# Reshaping a minibinder against a DbpA/CsdA RNA-binding domain

The target was the DbpA/CsdA RNA-binding domain of a bacterial DEAD box helicase, one of a family of enzymes that use ATP to remodel RNA.

Target sequence: MARLWMSVGEAHGVAPGDVVGCILGETGLPSGTVGVVDIRERHTFVDVAAESANAIITKLNRTTIRGQRLKVKFA

The binder was a helical protein of 91 residues.

Starting sequence: SRMRRLARRLLRGLDRSHGFDEEEVVTIVEDYGDYLRRREGVEDPEELARRVAEEMVRAFPRWPRVMSEAAVKRAIEGLVRAFIDEIRRSR

Here is the predicted structure of the unmutated complex.
Amino acid sequence: MARLWMSVGEAHGVAPGDVVGCILGETGLPSGTVGVVDIRERHTFVDVAAESANAIITKLNRTTIRGQRLKVKFA
Amino acid sequence: SRMRRLARRLLRGLDRSHGFDEEEVVTIVEDYGDYLRRREGVEDPEELARRVAEEMVRAFPRWPRVMSEAAVKRAIEGLVRAFIDEIRRSR
Repeated sequence: MARLWMSVGEAHGVAPGDVVGCILGETGLPSGTVGVVDIRERHTFVDVAAESANAIITKLNRTTIRGQRLKVKFA
Repeated sequence: SRMRRLARRLLRGLDRSHGFDEEEVVTIVEDYGDYLRRREGVEDPEELARRVAEEMVRAFPRWPRVMSEAAVKRAIEGLVRAFIDEIRRSR
């Protein structure tokens, strides 16, 4: 697994299901791609299959979650 | 601000491919600091600085690739002390 950092958190109304749903919905990858989701106040960590990490970063940097533009990076 | 200056100094020491900016670093430090204060009751400034530094080095394993882990921790501790100083100066 590779750990990603996301620029959103609980203050933006983001829940673990939103993170999982955004990743799987934008990428079409299997549900096993996403592991632990650790949501903090204004940022989030999420574990993803290492081979999928670059694709996830690329796609999610062009999307929104709960109306917030995402910044996604390797942690 | 002092936090932004310290964040910029940290970022200059990291591998250039890290991708973070100073606003993001400040937000992360504030979030870790506030979480430990609110949820775990860490009130001692020195303990808060040490705890945030330990957690962030583990949370961002790519940061201590060029700088040593100890150097990254020292930089984060400085940011936490600046954060505490800003809280204490709030009106």

The site spanned the target's strand residues Arg3, Trp5, Phe45, Lys71, Lys73 and Phe74, a loop running from Arg40 to His43, and the terminal Ala75. Each round altered the parent sequence, meaning the best design up to that point. All structures and outcomes here came from modelling and have not been checked by experiment.

## Round 1: Glu30→Leu

Glu30→Leu, in the binder's second helix, was computed to be unfavorable. The glutamate had formed a salt bridge with the target's Arg42, whereas leucine found no lasting partner. Losing that charge pair probably explained the drop, and the parent sequence stayed.

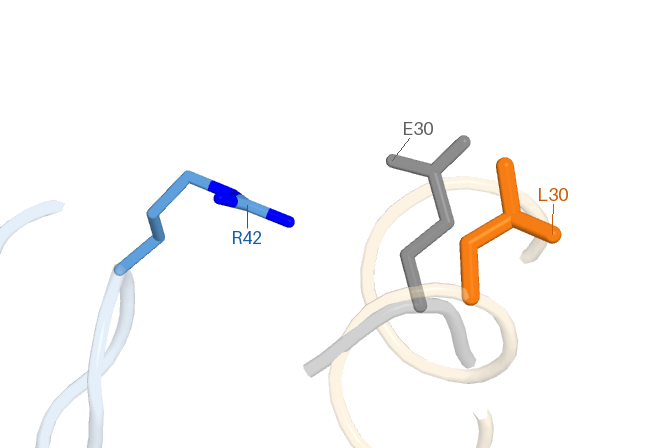
Glu30→Leu beside Arg42, with the old side chain in gray, the new one in orange and the target in blue. These views use one predicted model apiece and draw its polar contacts as dashes; the discussion ignores those that don't recur across predictions.

## Round 2: Glu24→Phe/Thr27→Ser

Glu24→Phe/Thr27→Ser, both in helix 2, brought a large predicted loss. Glu24 had lain against the target's Trp5 while pairing with Lys71 and Lys73, and Thr27 had touched the target's Arg42. The variant could not be placed reliably. Removing an acid from between two lysines was a plausible cause, though neither change was tested alone.

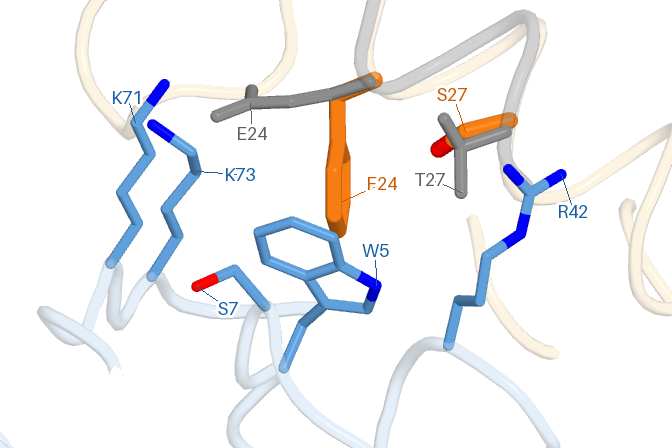
Glu24→Phe/Thr27→Ser laid onto the parent's pose, with the target's Trp5, Ser7, Arg42, Lys71 and Lys73.

## Round 3: Ala59→Tyr

With Ala59→Tyr in helix 3, predicted affinity was lower. Alanine had rested on the target's Phe45. Tyrosine kept that contact, leaned on the target's Arg40, and hydrogen bonded to Asp38 and Arg40. The added contacts did not explain the loss, though fitting in a bulky ring may have carried a cost.

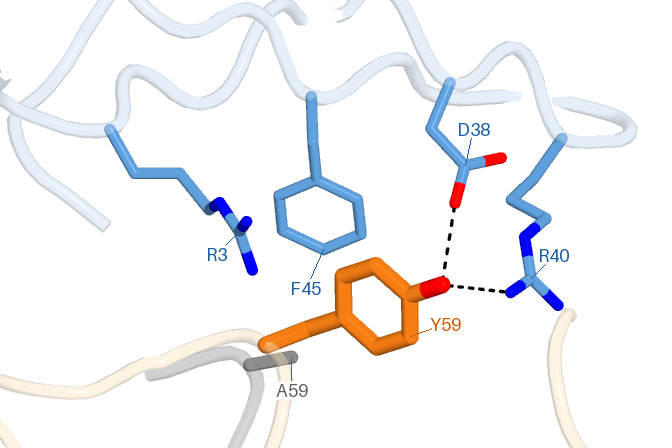
Ala59→Tyr with the target's Arg3, Asp38, Arg40 and Phe45.

## Round 4: Ala59→His/Pro61→Met

The Ala59→His/Pro61→Met variant was predicted to bind far worse. In the parent, Ala59 met the target's Phe45, and Pro61, in the following loop, met Ala75. No convincing complex emerged for the variant. Histidine might have crowded Phe45, or losing the rigid proline might have loosened the loop.

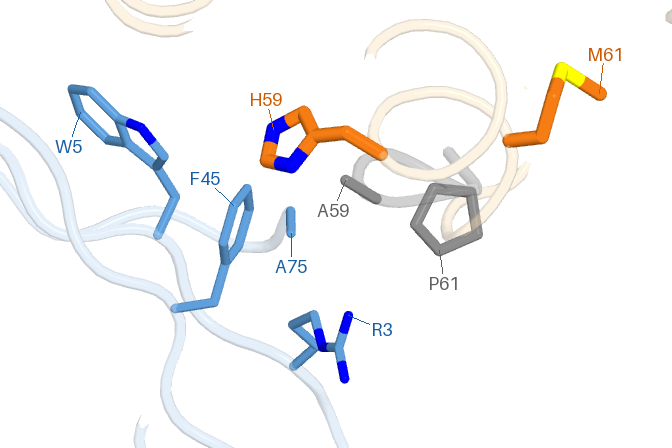
Ala59→His/Pro61→Met overlaid on the parent's pose, near the target's Arg3, Trp5, Phe45 and Ala75.

## Round 5: Asp31→Tyr

Asp31→Tyr, in helix 2, was computed to be strongly unfavorable. The aspartate had held the target's Arg42 through both a salt bridge and a backbone hydrogen bond, while nestling against Arg42 and His43. With tyrosine, the binding arrangement became uncertain. A large neutral ring probably could not replace a short acid that engaged side chain and backbone at once.

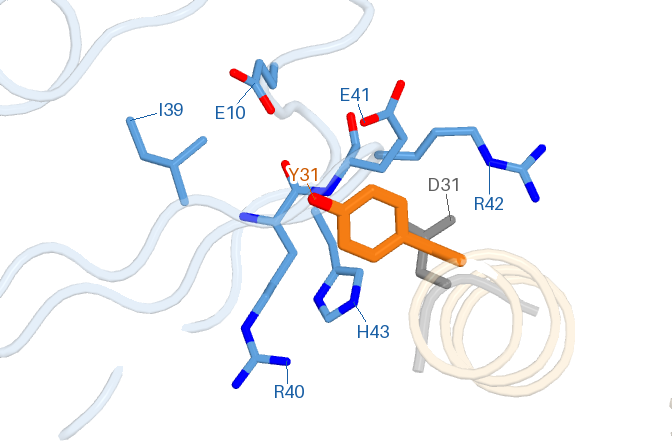
Asp31→Tyr superimposed on the parent's pose, with the target's Glu10 and Ile39 through His43.

## Round 6: Glu24→Lys/Glu30→Asp

Predicted affinity was much lower after Glu24→Lys/Glu30→Asp, and the model settled on no clear docking position. Lys24 put a positive charge where glutamate had paired with the target's Lys71 and Lys73. Asp30 shortened the acid that had reached the target's Arg42. Repulsion seemed the likelier problem, but the two effects could not be separated.

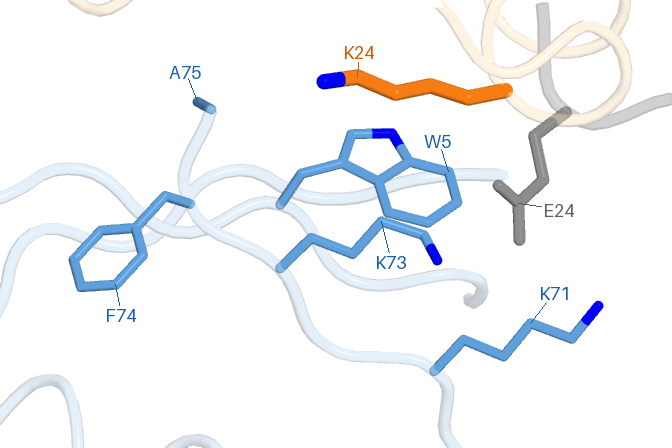
Glu24→Lys on the parent's pose, with the target's Trp5, Lys71, Lys73, Phe74 and Ala75.

## Round 7: Asp31→Ile/Glu55→Ala

Asp31→Ile/Glu55→Ala produced a steep predicted loss, with no dependable model of the complex. Isoleucine could offer the target's Arg42 neither a charge nor a side-chain hydrogen bond. Glu55, in helix 3, had only grazed the target's Arg40, so suspicion fell mainly on position 31, in keeping with round 5.

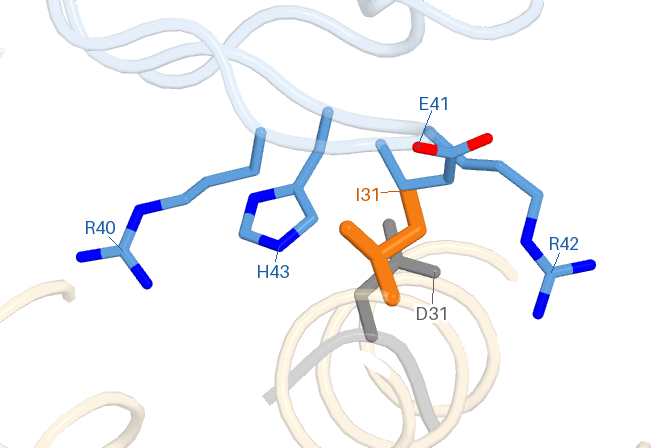
Asp31→Ile placed on the parent's pose, beside the target's Arg40, Glu41, Arg42 and His43.

## Round 8: Phe20→Gln/Asp31→Glu

Phe20→Gln/Asp31→Glu was computed to be highly unfavorable and left the binder's placement unresolved. Phe20, in the loop before helix 2, had covered the target's Trp5 and Lys73, a job poorly suited to polar glutamine. Glu31 kept the charge, but its extra carbon may have spoiled the hydrogen bond to the target's Arg42 backbone. Either change could have been responsible.

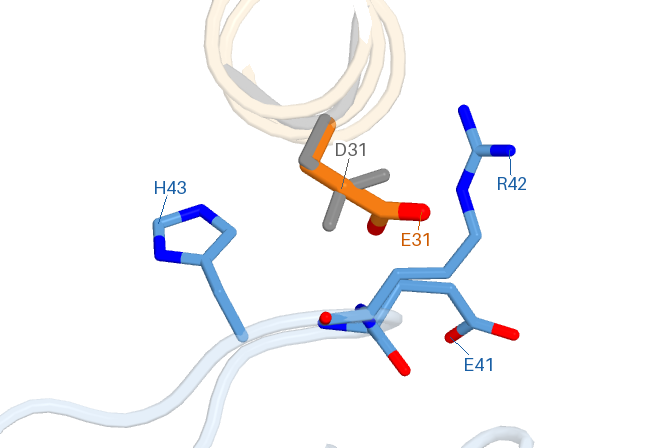
Asp31→Glu laid over the parent's pose, with the target's Glu41, Arg42 and His43.

## Round 9: Thr27→Met

Thr27→Met, in helix 2, gave a predicted gain. Threonine had touched only the target's Arg42, while methionine also reached Trp5 and His43. Its long, flexible, nonpolar side chain probably filled the space between strand and loop more completely. Elsewhere, a backbone hydrogen bond appeared between the binder's Arg58 and the target's Arg3. This variant became the parent sequence.

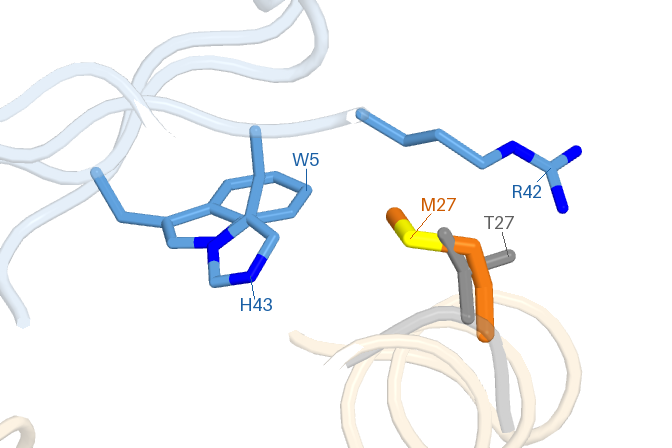
Thr27→Met among the target's Trp5, Arg42 and His43.

## Round 10: His18→Leu

After His18→Leu, in the loop following helix 1, the binder was predicted to bind much worse. Histidine had brushed the target's Lys73, and leucine made similarly faint contact with Phe74. The binder's Arg62 also lost its packing against the target's Ala75. These small shifts hardly accounted for so large a drop; the histidine may have helped shape its own loop.

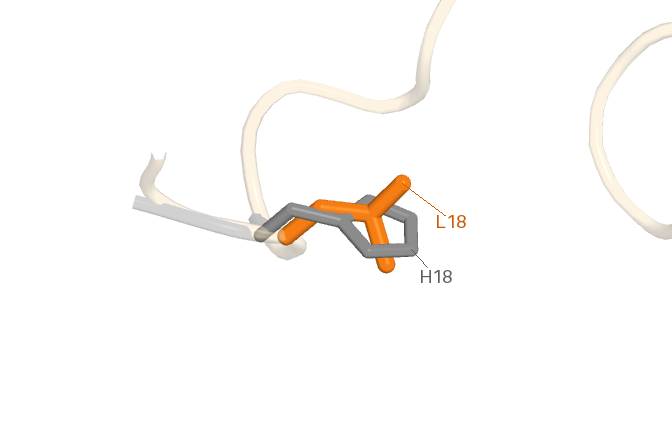
His18→Leu, with no target residue near enough to be drawn.

## Round 11: Phe20→Leu/Phe60→Tyr

A large predicted loss followed Phe20→Leu/Phe60→Tyr, and no trustworthy pose was found. Both loop phenylalanines had pressed on the target's Trp5, with Phe20 also meeting Lys73 and Phe60 meeting Phe45 and Ala75. Leucine gave up an aromatic face, while tyrosine brought a hydroxyl into largely nonpolar surroundings. Their separate costs remained unknown.

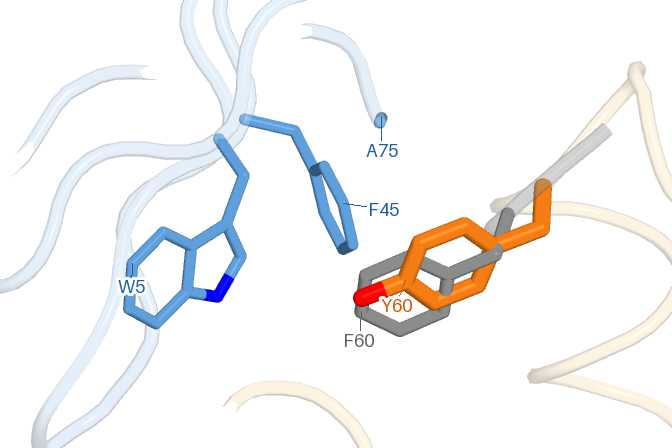
Phe60→Tyr with the target's Trp5, Phe45 and Ala75.

## Round 12: Glu24→Asp/Arg62→Lys

Glu24→Asp/Arg62→Lys left predicted affinity far lower. The shorter Asp24 still touched the target's Trp5 and paired with Lys71, but lost the bridge to Lys73. Lys62, in the loop after helix 3, kept the target's Phe74 but let go of Ala75. The binder's Pro61 also lost Ala75, and its Arg58 lost the hydrogen bond to Arg3. Both changes conserved charge, suggesting that reach and shape mattered too.

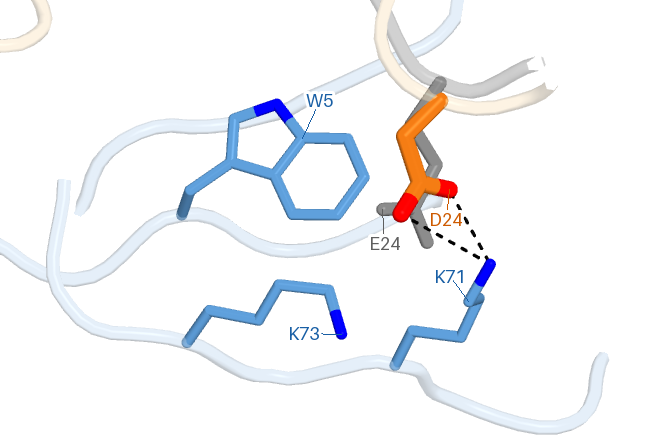
Glu24→Asp with the target's Trp5, Lys71 and Lys73.

## Round 13: Arg58→Gln

Arg58→Gln, in helix 3, was computed to be about neutral. Glutamine preserved the hydrogen bond to the target's Arg3, as expected for a bond made by the binder's backbone. The binder's Tyr32 slipped off the target's His43 without evident cost. The parent sequence kept Arg58.

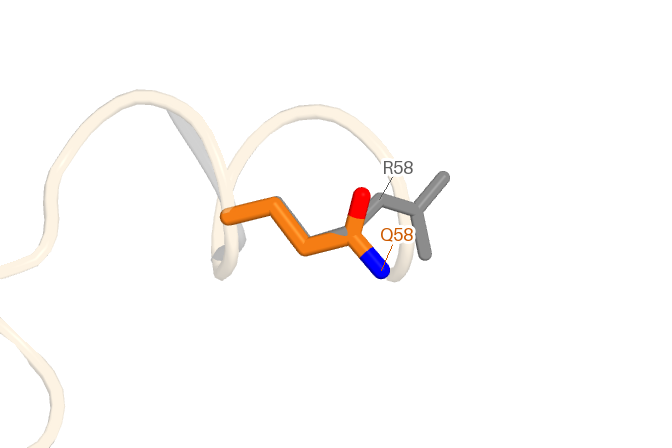
Arg58→Gln, with no target residue within drawing range.

## Round 14: Met27→Trp/Tyr32→Phe

With Met27→Trp/Tyr32→Phe, both in helix 2, the design was predicted to bind far worse and its position on the target was unclear. Rigid tryptophan may have been too big for the space methionine occupied among the target's Trp5, Arg42 and His43. However, Tyr32 had lain against the target's Arg40 and His43, and losing its hydroxyl could also have contributed.

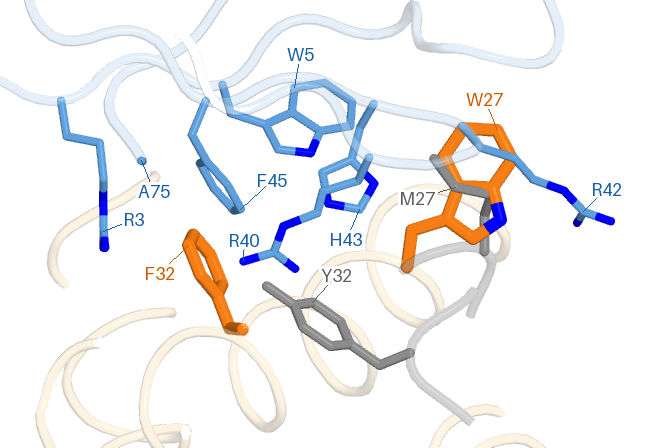
Met27→Trp/Tyr32→Phe with the target's Arg3, Trp5, Arg40, Arg42, His43, Phe45 and Ala75.

## Round 15: Arg58→Ala

Predicted affinity was essentially unchanged by Arg58→Ala. The hydrogen bond to the target's Arg3 faded to a glancing contact, and the binder's Tyr32 again left His43. Meanwhile, the binder's Arg62 gained a backbone-to-backbone hydrogen bond with the target's Ala75. As in round 13, the side chain at position 58 appeared to matter little, and the parent sequence stood.

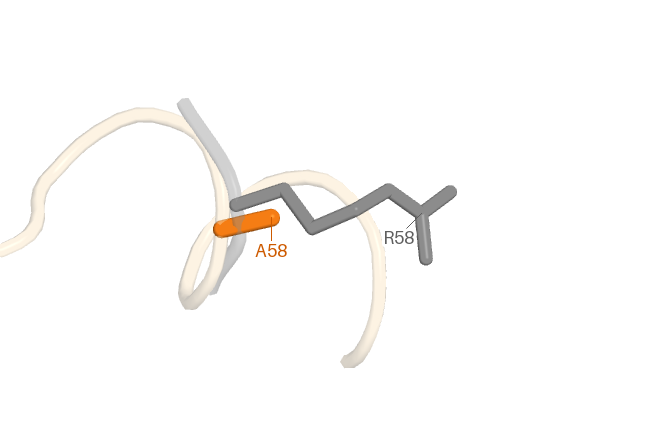
Arg58→Ala, with no target residue close enough to show.

## Round 16: Leu10→Phe/Tyr35→Arg

Leu10→Phe/Tyr35→Arg was computed to be favorable. Position 10, in helix 1, had no steady contact with the target before or after. Tyr35, in helix 2, had none either, and its replacement sat near the target's Arg40, a normally repulsive pairing. The contacts did not explain the gain, and neither change could be credited alone. Both were carried forward.

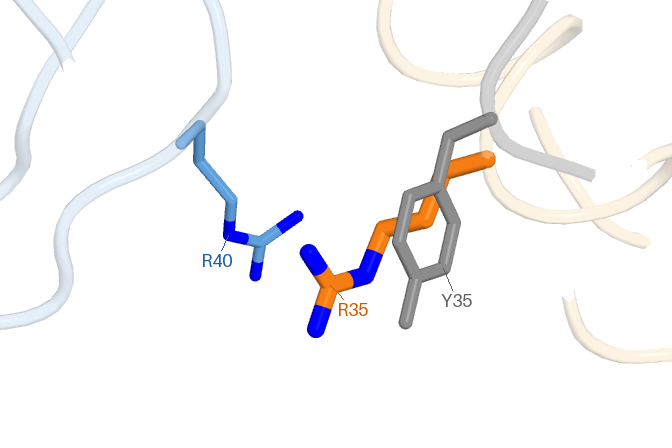
Tyr35→Arg near the target's Arg40.

## The final design

The best design carried Leu10→Phe/Thr27→Met/Tyr35→Arg. It was predicted to bind far better than the starting sequence, with a confidently modelled interface.

Final sequence: SRMRRLARRFLRGLDRSHGFDEEEVVMIVEDYGDRLRRREGVEDPEELARRVAEEMVRAFPRWPRVMSEAAVKRAIEGLVRAFIDEIRRSR

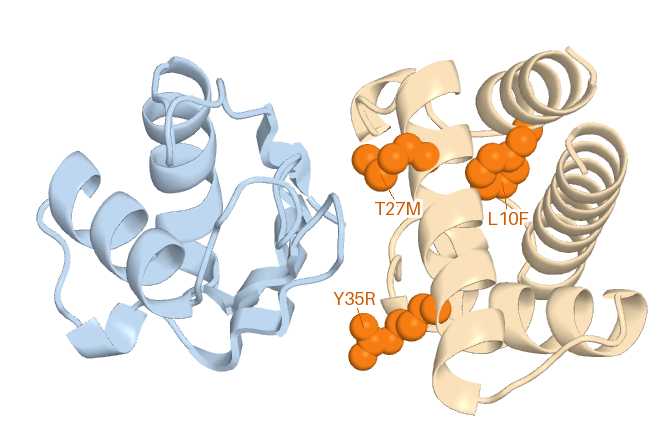
The whole final complex, with the target in pale blue, the binder in pale orange and the changed side chains as orange spheres.

## What this target wanted from a binder

The predictions favored a nonpolar center flanked by well-placed acids. The binder's Phe20, Met27, Ile28 and Phe60 gathered around the target's Trp5, with flexible methionine preferred over threonine at position 27. Small Ala59 suited the target's Phe45, while Pro61 and Arg62 covered the target's C-terminal end.

Among the acids, the models favored Glu24, long enough to reach both Lys71 and Lys73 on the target, and Glu30 and Asp31 beside its Arg42. Every variant that altered one of these was predicted to bind worse, although only positions 30 and 31 were tested singly.

The predictions argued against removing those acids, putting a bulky ring at position 59, or swapping His18 for leucine. Paired changes also counseled caution about tryptophan at 27 and about replacing Phe20 or Phe60. Position 58 tolerated both substitutions tried, and Phe10 with Arg35 was favored as a pair, for reasons the contacts did not reveal.